Designing a minibinder against a bacterial deaminase-reductase domain protein

The target is a bacterial bifunctional deaminase-reductase C-terminal domain-containing protein, or possibly one domain of it: MGKVQILAVLTMDGCQSSELCCKAYKELRLEDCGINKIRENALYHITPDYSISMLDEWRKSTTDICYLAEVTPEKADYINGLLRMRVVDEIILYTIPFIAGTGKRFFQSALPQGQWTLTSQKVYRNGVVRHIYKACV

The starting binder has 70 residues: GLGEVEEAFEMHDEAVERGESVVKALRILKKLAEKDEKALEAIRERMEEKKGNPALYHNYYLLYFHIKHQ

Here is the predicted structure of the unmutated complex.
């Protein structure tokens, strides 16, 4: 089967990193935390032009294809929709060592309740932590 | 060129038939079609030829759809 992944870079309080403008955030250098390899591994980078039902059908009917939805403010509603429809197979979560204090949290209310399996974690010296969660079927 | 496109079509279709990864063939086709409209049109034609075989058709359709919506 194919695989739908989301890639999120969130603050400790769950806000998108795009809400941060400070110099310390820019000095984290996420490219040194393997984020570009995740982007390169995906054959397709998903946009909202992909209907959720179309994506669900193709992840089931294709072999070894990774579909990546990278969290941005513009895509947040669409990606939460993927979570609600249970189309997401993996969450790749970069937690950065900041509290945003304000701003919109990425994970919206009314998401499906459920357990996810931690399949990978890595701690970086700059305080970034990466978790990879796989959906429990 | 279009010779590379035809080689990638055969690589893709063989991988599907053998239950192997299609990613290498599709990356080749994606790169060719992003730079050459003739390659993109060849993918569209291949897609139409293969629409009676969902295992082949869906991969070509998704690739064509993706490039047209970039």
């Amino acid at each position: 089967m194919g695989k739908v992944q989301i890639l999120a870079v969130l603050t400790m309080d769950g806000c998108q990193s795009s809400e941060l403008c400070c110099k310390a955030y820019k000095e984290l250098r996420l490219e040194d935390c393997g984020i570009n390899k995740i982007r390169e591994n995906a054959l397709y980078h998903i946009t909202p032009d992909y209907s959720i039902s179309m994506l669900d059908e193709w992840r089931k009917s294709t072999t070894d294809i990774c579909y990546l939805a990278e969290v941005t403010p513009e895509k947040a509603d669409y990606i939460n929709g993927l979570l609600r429809m249970r189309v997401v197979d993996e969450i790749i979560l970069y937690t950065i060592p900041f509290i945003a204090g304000t701003g919109k949290r990425f994970f919206q209310s009314a998401l499906p309740q459920g357990q996810w399996t931690l399949t990978s974690q890595k701690v970086y010296r700059n305080g970034v932590v990466r978790h990879i969660y796989k959906a429990c079927v | 060129g279009l010779g590379e496109v035809e080689e990638a079509f055969e690589m893709h279709d063989e991988a599907v038939e053998r239950g192997e990864s299609v990613v290498k063939a599709l990356r080749i086709l994606k790169k060719l079609a992003e730079k050459d409209e003739k390659a993109l049109e060849a993918i569209r034609e291949r897609m139409e030829e293969k629409k009676g075989n969902p295992a082949l058709y869906h991969n070509y359709y998704l690739l064509y759809f993706h490039i047209k919506h970039q």

The site lies mostly on target loops and helices. It offers aromatic rings (Tyr44, Tyr50, Trp58, Tyr67), other nonpolar side chains (Leu43, Met54, Ile65) and a polar stretch from Ser61 to Asp64. The binder faces it with helices 2 and 4. All structures and binding changes described here come from computation, not from experiment. Each design adds swaps to the working design, the best one so far.

1. What does Arg27Leu/Lys30Met do to helix 2? The binder's Arg27 hydrogen-bonds to the backbone of target Glu40 and Asn41 and rests on target Leu43, which Lys30 only grazes. The pair is predicted to impair binding and is dropped. No reliable bound arrangement emerges, so the new contacts are unknown. Leucine cannot make arginine's side-chain hydrogen bonds, a plausible cost, but either swap could be responsible.

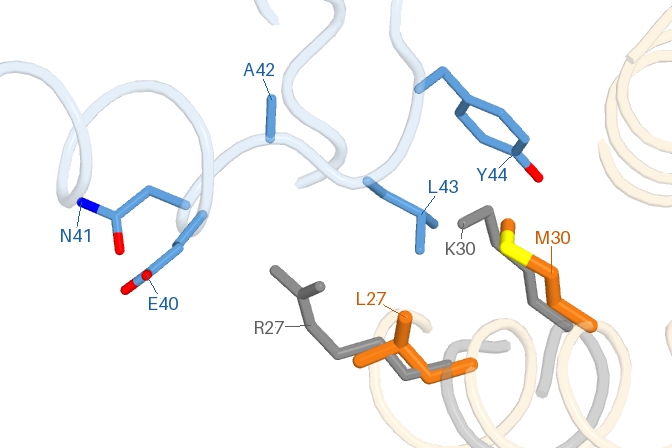
Arg27Leu/Lys30Met near target Glu40 through Tyr44, with old side chains gray, new ones orange and target residues blue. Throughout, dashed lines are the polar contacts of just the one model drawn; the text follows the consensus of the predictions, so the two can differ.

2. How does Lys30Tyr fare, given that the lysine only brushes target Leu43? It comes out behind the starting binder in the prediction. Its placement on the target is too uncertain for contacts to explain why, though a rigid ring may be harder to accommodate than a flexible lysine.

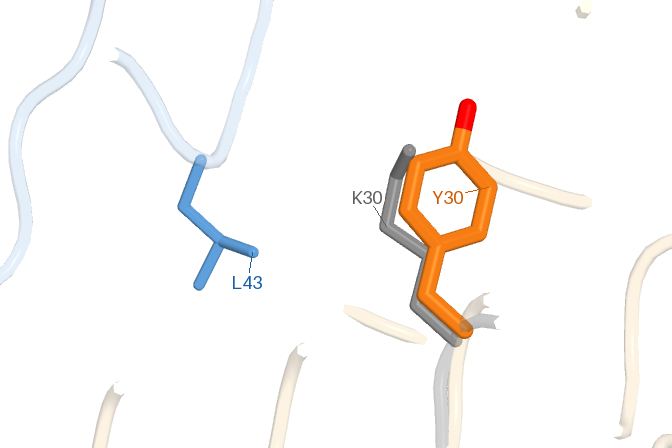
Lys30Tyr beside target Leu43.

3. What about His58Leu, in helix 4, where the histidine lies against target Trp58? This swap is predicted to improve binding and enters the working design. The leucine meets target Ser61 and Thr62 instead. It may fit against their carbon atoms without the cost of burying a polar ring.

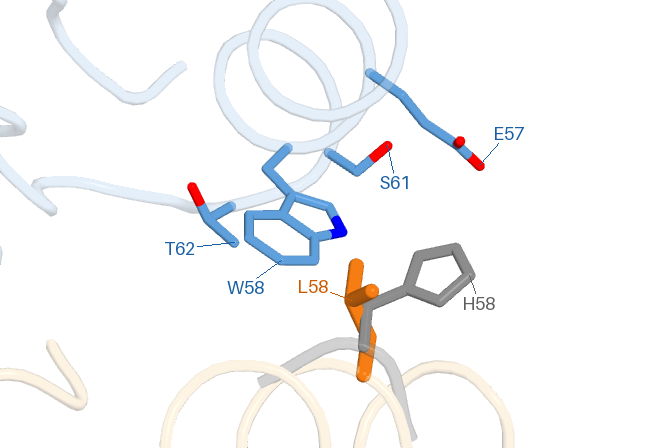
His58Leu with target Glu57, Trp58, Ser61 and Thr62.

4. Does Ala33Gly matter, at a helix 2 position with no lasting target contact? It is predicted to be harmless but no help, and is not kept. Glycine makes no steady contact either. Elsewhere, binder Leu26 gains target Ile65 while binder Leu63 loses target Tyr44, shifts that may offset each other.

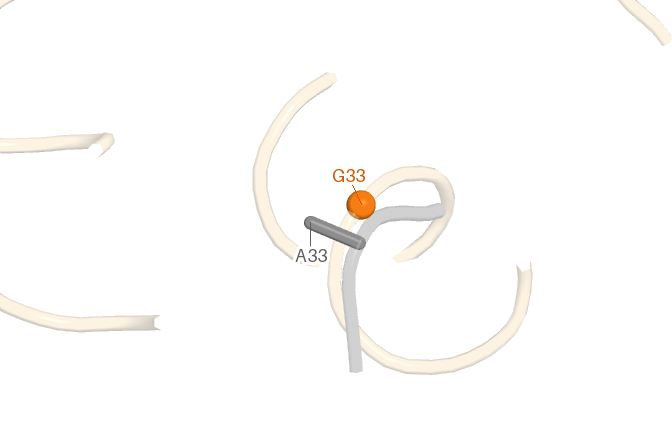
Ala33Gly, with no target residue near enough to draw.

5. What happens with Tyr61Ile/Leu62Trp? Both original helix 4 residues touch target Trp58, and Leu62 also reaches target Tyr44 and Tyr67. The pair is predicted to destabilize the complex greatly. Ile61 has no steady partner, Trp62 keeps only target Trp58, and binder Leu58 loses target Ser61. Removing one ring and crowding in another may both spoil the fit, but their effects cannot be separated.

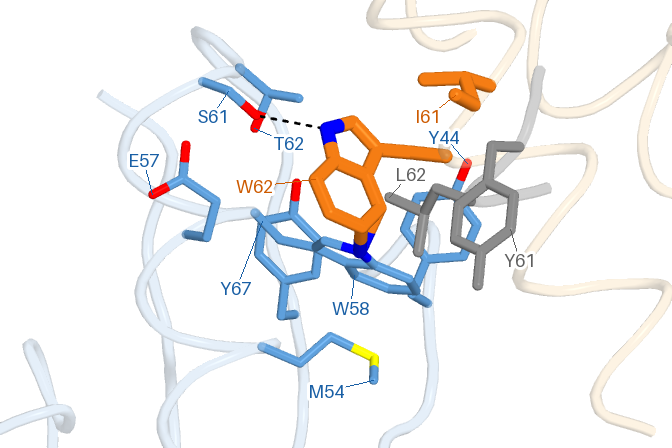
Tyr61Ile/Leu62Trp among target residues including Tyr44, Trp58, Ser61 and Tyr67.

6. Does Leu40Phe make a difference in helix 3, where the leucine has no steady hold on the target? The prediction is about level, so the working design stands. Binder Leu63 loses target Tyr44, but the new ring stays off the interface, which probably explains the lack of effect.

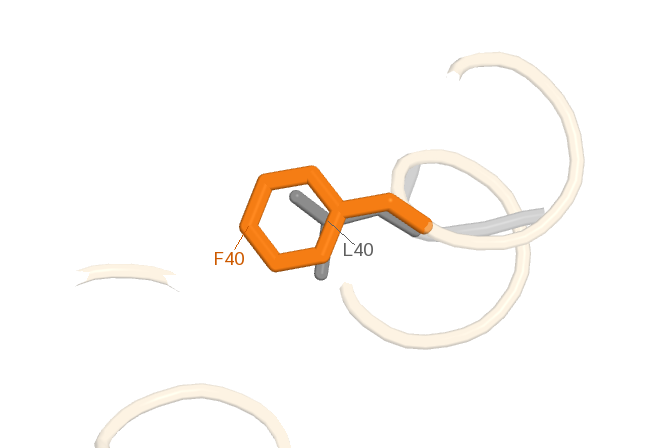
Leu40Phe, with no target residue within drawing distance.

7. What follows from Leu63Phe/His66Gly? Both helix 4 residues lean on target Tyr44, and His66 also hydrogen-bonds to target Tyr50. This design is predicted to bind far worse. It has no trustworthy modelled pose. Glycine removes the histidine's ring and may loosen the helix, although the bulkier phenylalanine could share the blame.

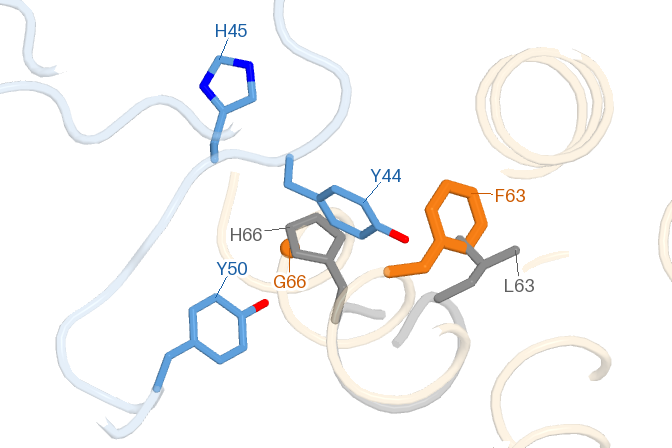
Leu63Phe/His66Gly with target Tyr44, His45 and Tyr50.

8. How does Ala33Gly/Leu62Ile compare? Ala33 sits off the interface, while Leu62 lies among target Tyr44, Trp58 and Tyr67. The pair comes out far ahead in the prediction, and both swaps join the working design. Ile62 keeps target Tyr44 and Trp58 but not Tyr67, and binder Leu63 loses Tyr44. Since Ala33Gly alone is neutral, isoleucine probably supplies the gain. Its shape may suit the rings better, though the contacts alone do not explain it.

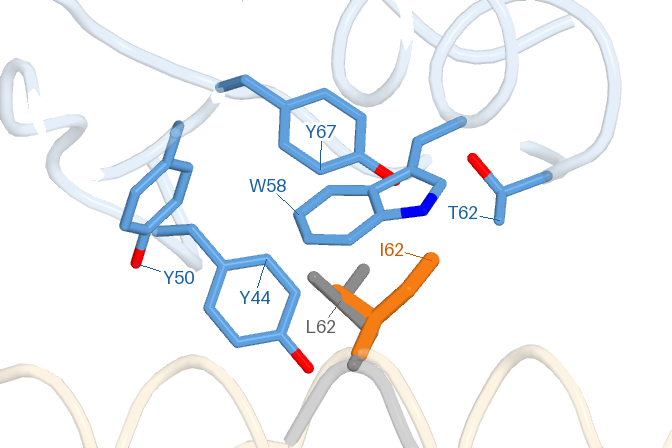
Leu62Ile with target Tyr44, Tyr50, Trp58, Thr62 and Tyr67.

9. What does Ile62Pro do where isoleucine meets target Tyr44 and Trp58? It is predicted to be very harmful. Proline touches target Trp58 and Tyr67, and binder Leu58 loses target Thr62. New contacts appear, from binder Leu26 to target Ile65 and from binder Lys30 and the Leu63 backbone to target Tyr44. Proline lacks the backbone hydrogen that a helix uses, so these shifts may reflect a distorted helix 4.

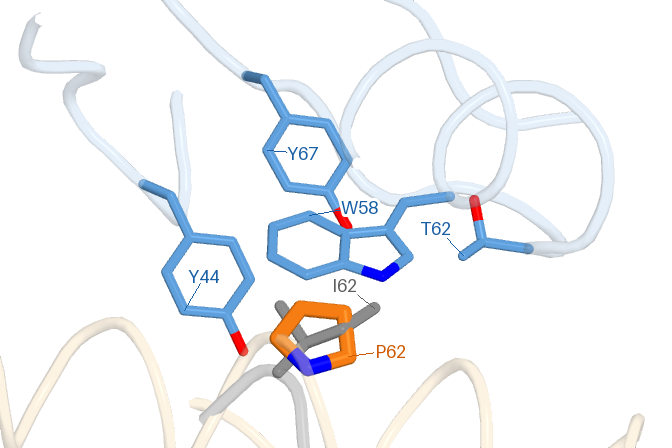
Ile62Pro with target Tyr44, Trp58, Thr62 and Tyr67.

10. What about Glu48Lys/Ile62Pro? Glu48, in helix 3, has no regular target partner, whereas Ile62 contacts target Tyr44 and Trp58. The combination is predicted to impair binding severely. Lys48 stays clear of the target, Pro62 holds only Trp58, and binder Leu58 loses target Thr62. Binder Ser21 gains a hydrogen bond to target Asp64, and Leu26 reaches target Ile65. Given its effect alone, proline is the likely cause.

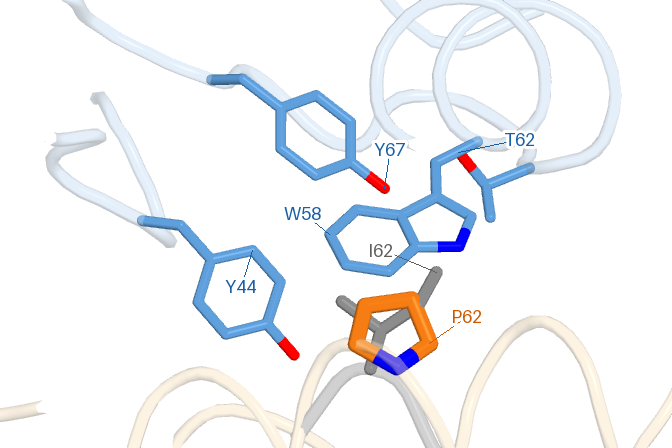
The Ile62Pro swap of this pair, facing target Tyr44, Trp58, Thr62 and Tyr67.

11. Where does Ile62Gln/His66Phe lead? Both old residues touch target Tyr44, with Ile62 also on target Trp58 and His66 hydrogen-bonded to target Tyr50. The design falls far behind in the prediction. Gln62 keeps Trp58 and hydrogen-bonds to target Tyr67 but leaves Tyr44, while Phe66 touches Tyr44 and Tyr50 with no hydrogen bond. Binder Leu58 also loses target Thr62. Polarity may now be misplaced at both swapped positions.

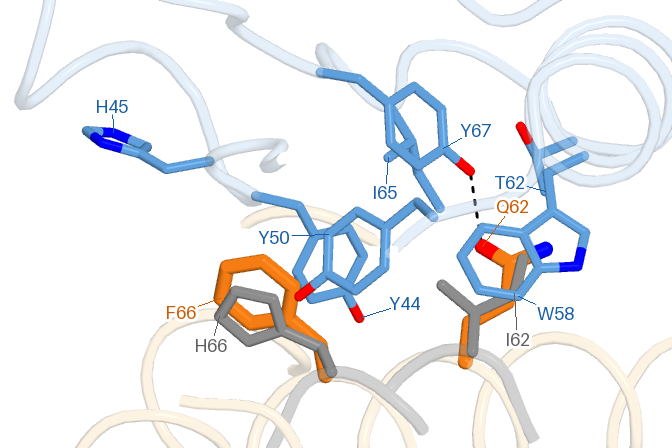
Ile62Gln/His66Phe with target residues including Tyr44, Tyr50, Trp58 and Tyr67.

12. How does Leu58Tyr fare where leucine rests on target Ser61 and Thr62? It is predicted to bind worse than the working design. Tyrosine keeps Ser61 and hydrogen-bonds to target Glu57 but gives up Thr62, and binder Val23 loses target Asp64. As with histidine, a polar ring seems less suited here than a compact nonpolar side chain.

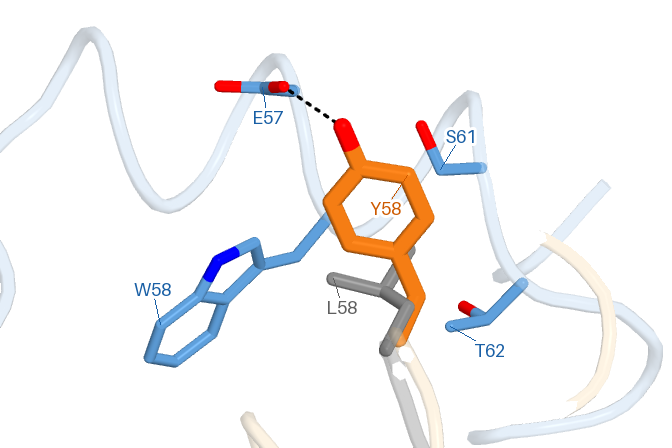
Leu58Tyr with target Glu57, Trp58, Ser61 and Thr62.

13. What is the effect of Leu26Val/Phe65Gly? Leu26, in helix 2, touches target Leu43, and Phe65, in helix 4, spans target Tyr50, Met54 and Trp58. The swaps are predicted to destabilize the complex markedly. Val26 still reaches Leu43, but Gly65 has no steady contact, and binder Tyr61 loses target Trp58. The missing ring is the likelier cause, though neither swap is tried alone.

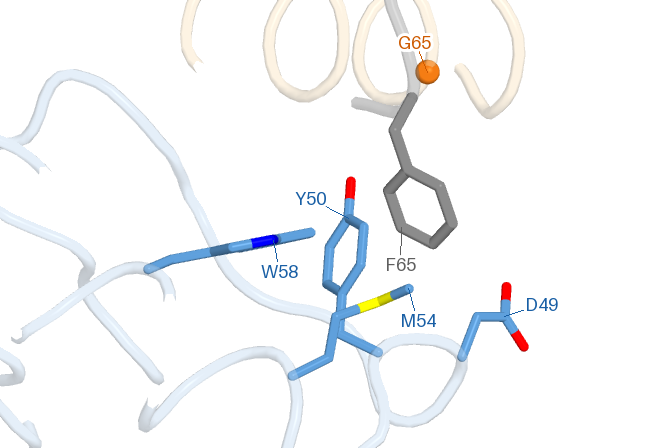
Phe65Gly with target Asp49, Tyr50, Met54 and Trp58.

14. Does Val22Ser change anything, when this helix 2 valine only skims target Thr63 and Ile65? It is predicted to be harmful. Serine makes no lasting contact, although binder Ser21 picks up Thr63 and binder Leu26 picks up Ile65. Even light nonpolar cover may count here, or valine may support the binder's own fold.

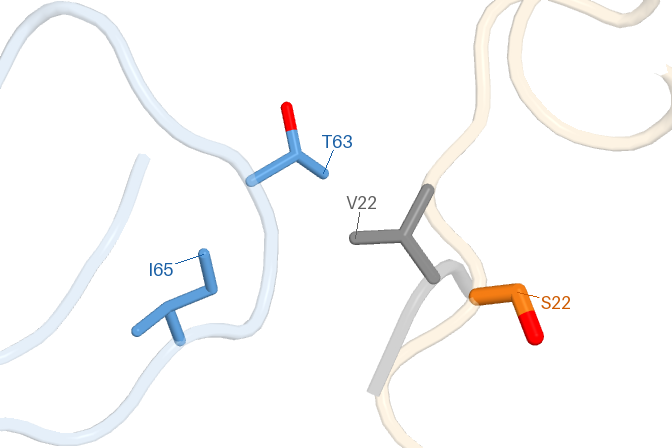
Val22Ser beside target Thr63 and Ile65.

15. What comes of Ile62Leu/His66Asn? Ile62 sits against target Tyr44 and Trp58, while His66 touches Tyr44 and hydrogen-bonds to target Tyr50. This design is predicted to bind much worse. Yet the new residues keep all those contacts, and Leu62 adds target Tyr67, although binder Leu58 loses target Thr62. The return to leucine probably undoes the gain of design 8, leaving asparagine's share unclear.

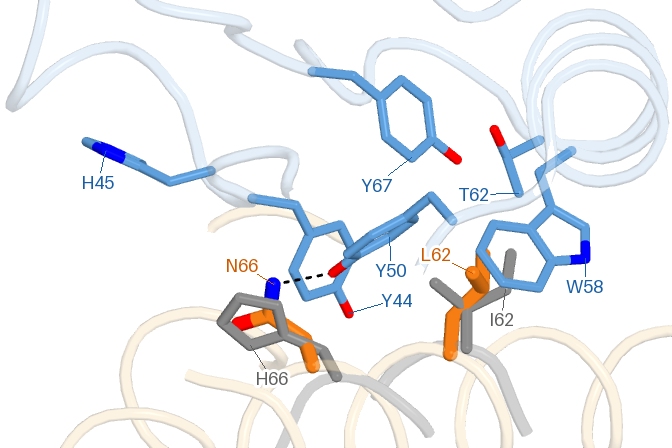
Ile62Leu/His66Asn with target residues including Tyr44, Tyr50, Trp58 and Tyr67.

16. How about Lys30Ile, with the lysine now resting on target Leu43? The swap is predicted to impair binding. Isoleucine touches both Leu43 and target Tyr44, while binder Val23 loses target Asp64. Together with the tyrosine result, this suggests that a flexible, charged side chain suits the position better than added nonpolar surface.

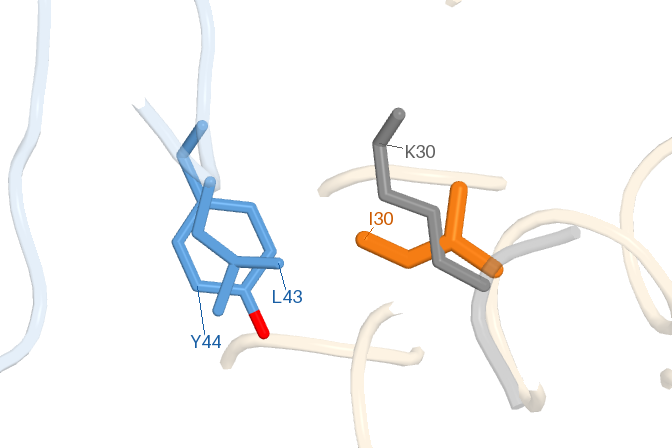
Lys30Ile beside target Leu43 and Tyr44.

17. What does Ile62Gln do alone, in place of the isoleucine on target Tyr44 and Trp58? It comes out behind in the prediction. Glutamine keeps both contacts and hydrogen-bonds to target Tyr67, and the backbone of binder Leu63 bonds to Tyr44. Burying an amide may cost more than these bonds repay. The loss is smaller than in design 11, suggesting that His66Phe adds harm there.

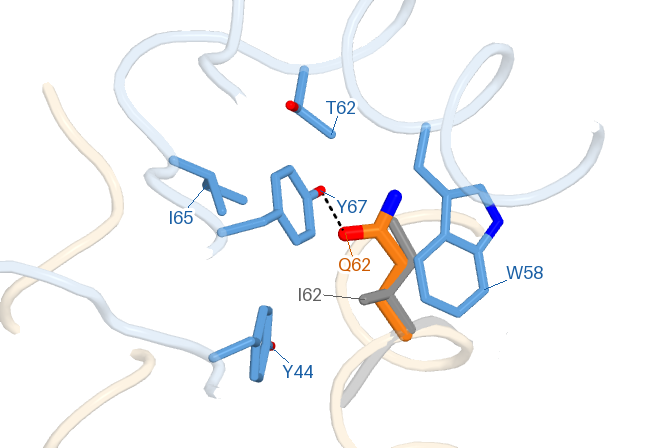
Ile62Gln with target Tyr44, Trp58, Thr62, Ile65 and Tyr67.

The best overall is design 8, which carries His58Leu/Ala33Gly/Leu62Ile. Its interface is modelled with confidence, and it is predicted to bind far better than the starting binder.

Its sequence is: GLGEVEEAFEMHDEAVERGESVVKALRILKKLGEKDEKALEAIRERMEEKKGNPALYLNYYILYFHIKHQ

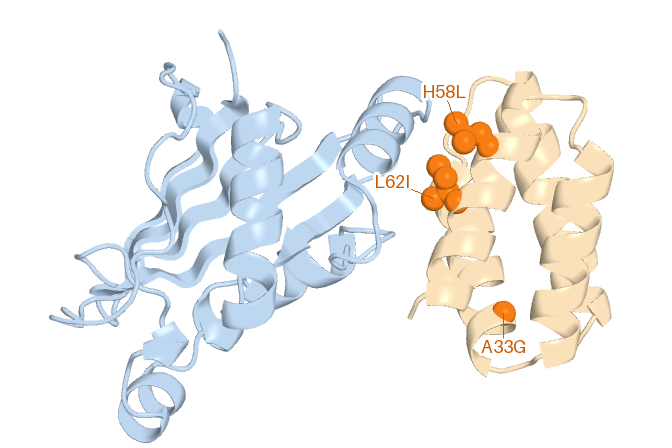
The whole final complex, with the target pale blue, the binder pale orange and side chains that differ from the start as orange spheres.

What does this target want from a binder? The predictions favor a helix 4 that fits closely against the target's aromatic rings: isoleucine at binder position 62 on Tyr44 and Trp58, with leucine at position 58 on neighboring Ser61 and Thr62. They also favor keeping the binder's Tyr61 and Phe65 rings on target Trp58, and its His66 hydrogen bond to target Tyr50, though that evidence comes from paired swaps. On helix 2, they favor nonpolar Val22, flexible Lys30 beside target Leu43 and, less certainly, Arg27 bonded to the target backbone.

The predictions argue against proline or glutamine at binder position 62, polar rings at 58, tyrosine or isoleucine at 30, and probably glycine in place of interface rings. The single swaps away from the interface change little. Extra contacts alone are a poor guide, since several designs gain them and are still predicted to bind worse.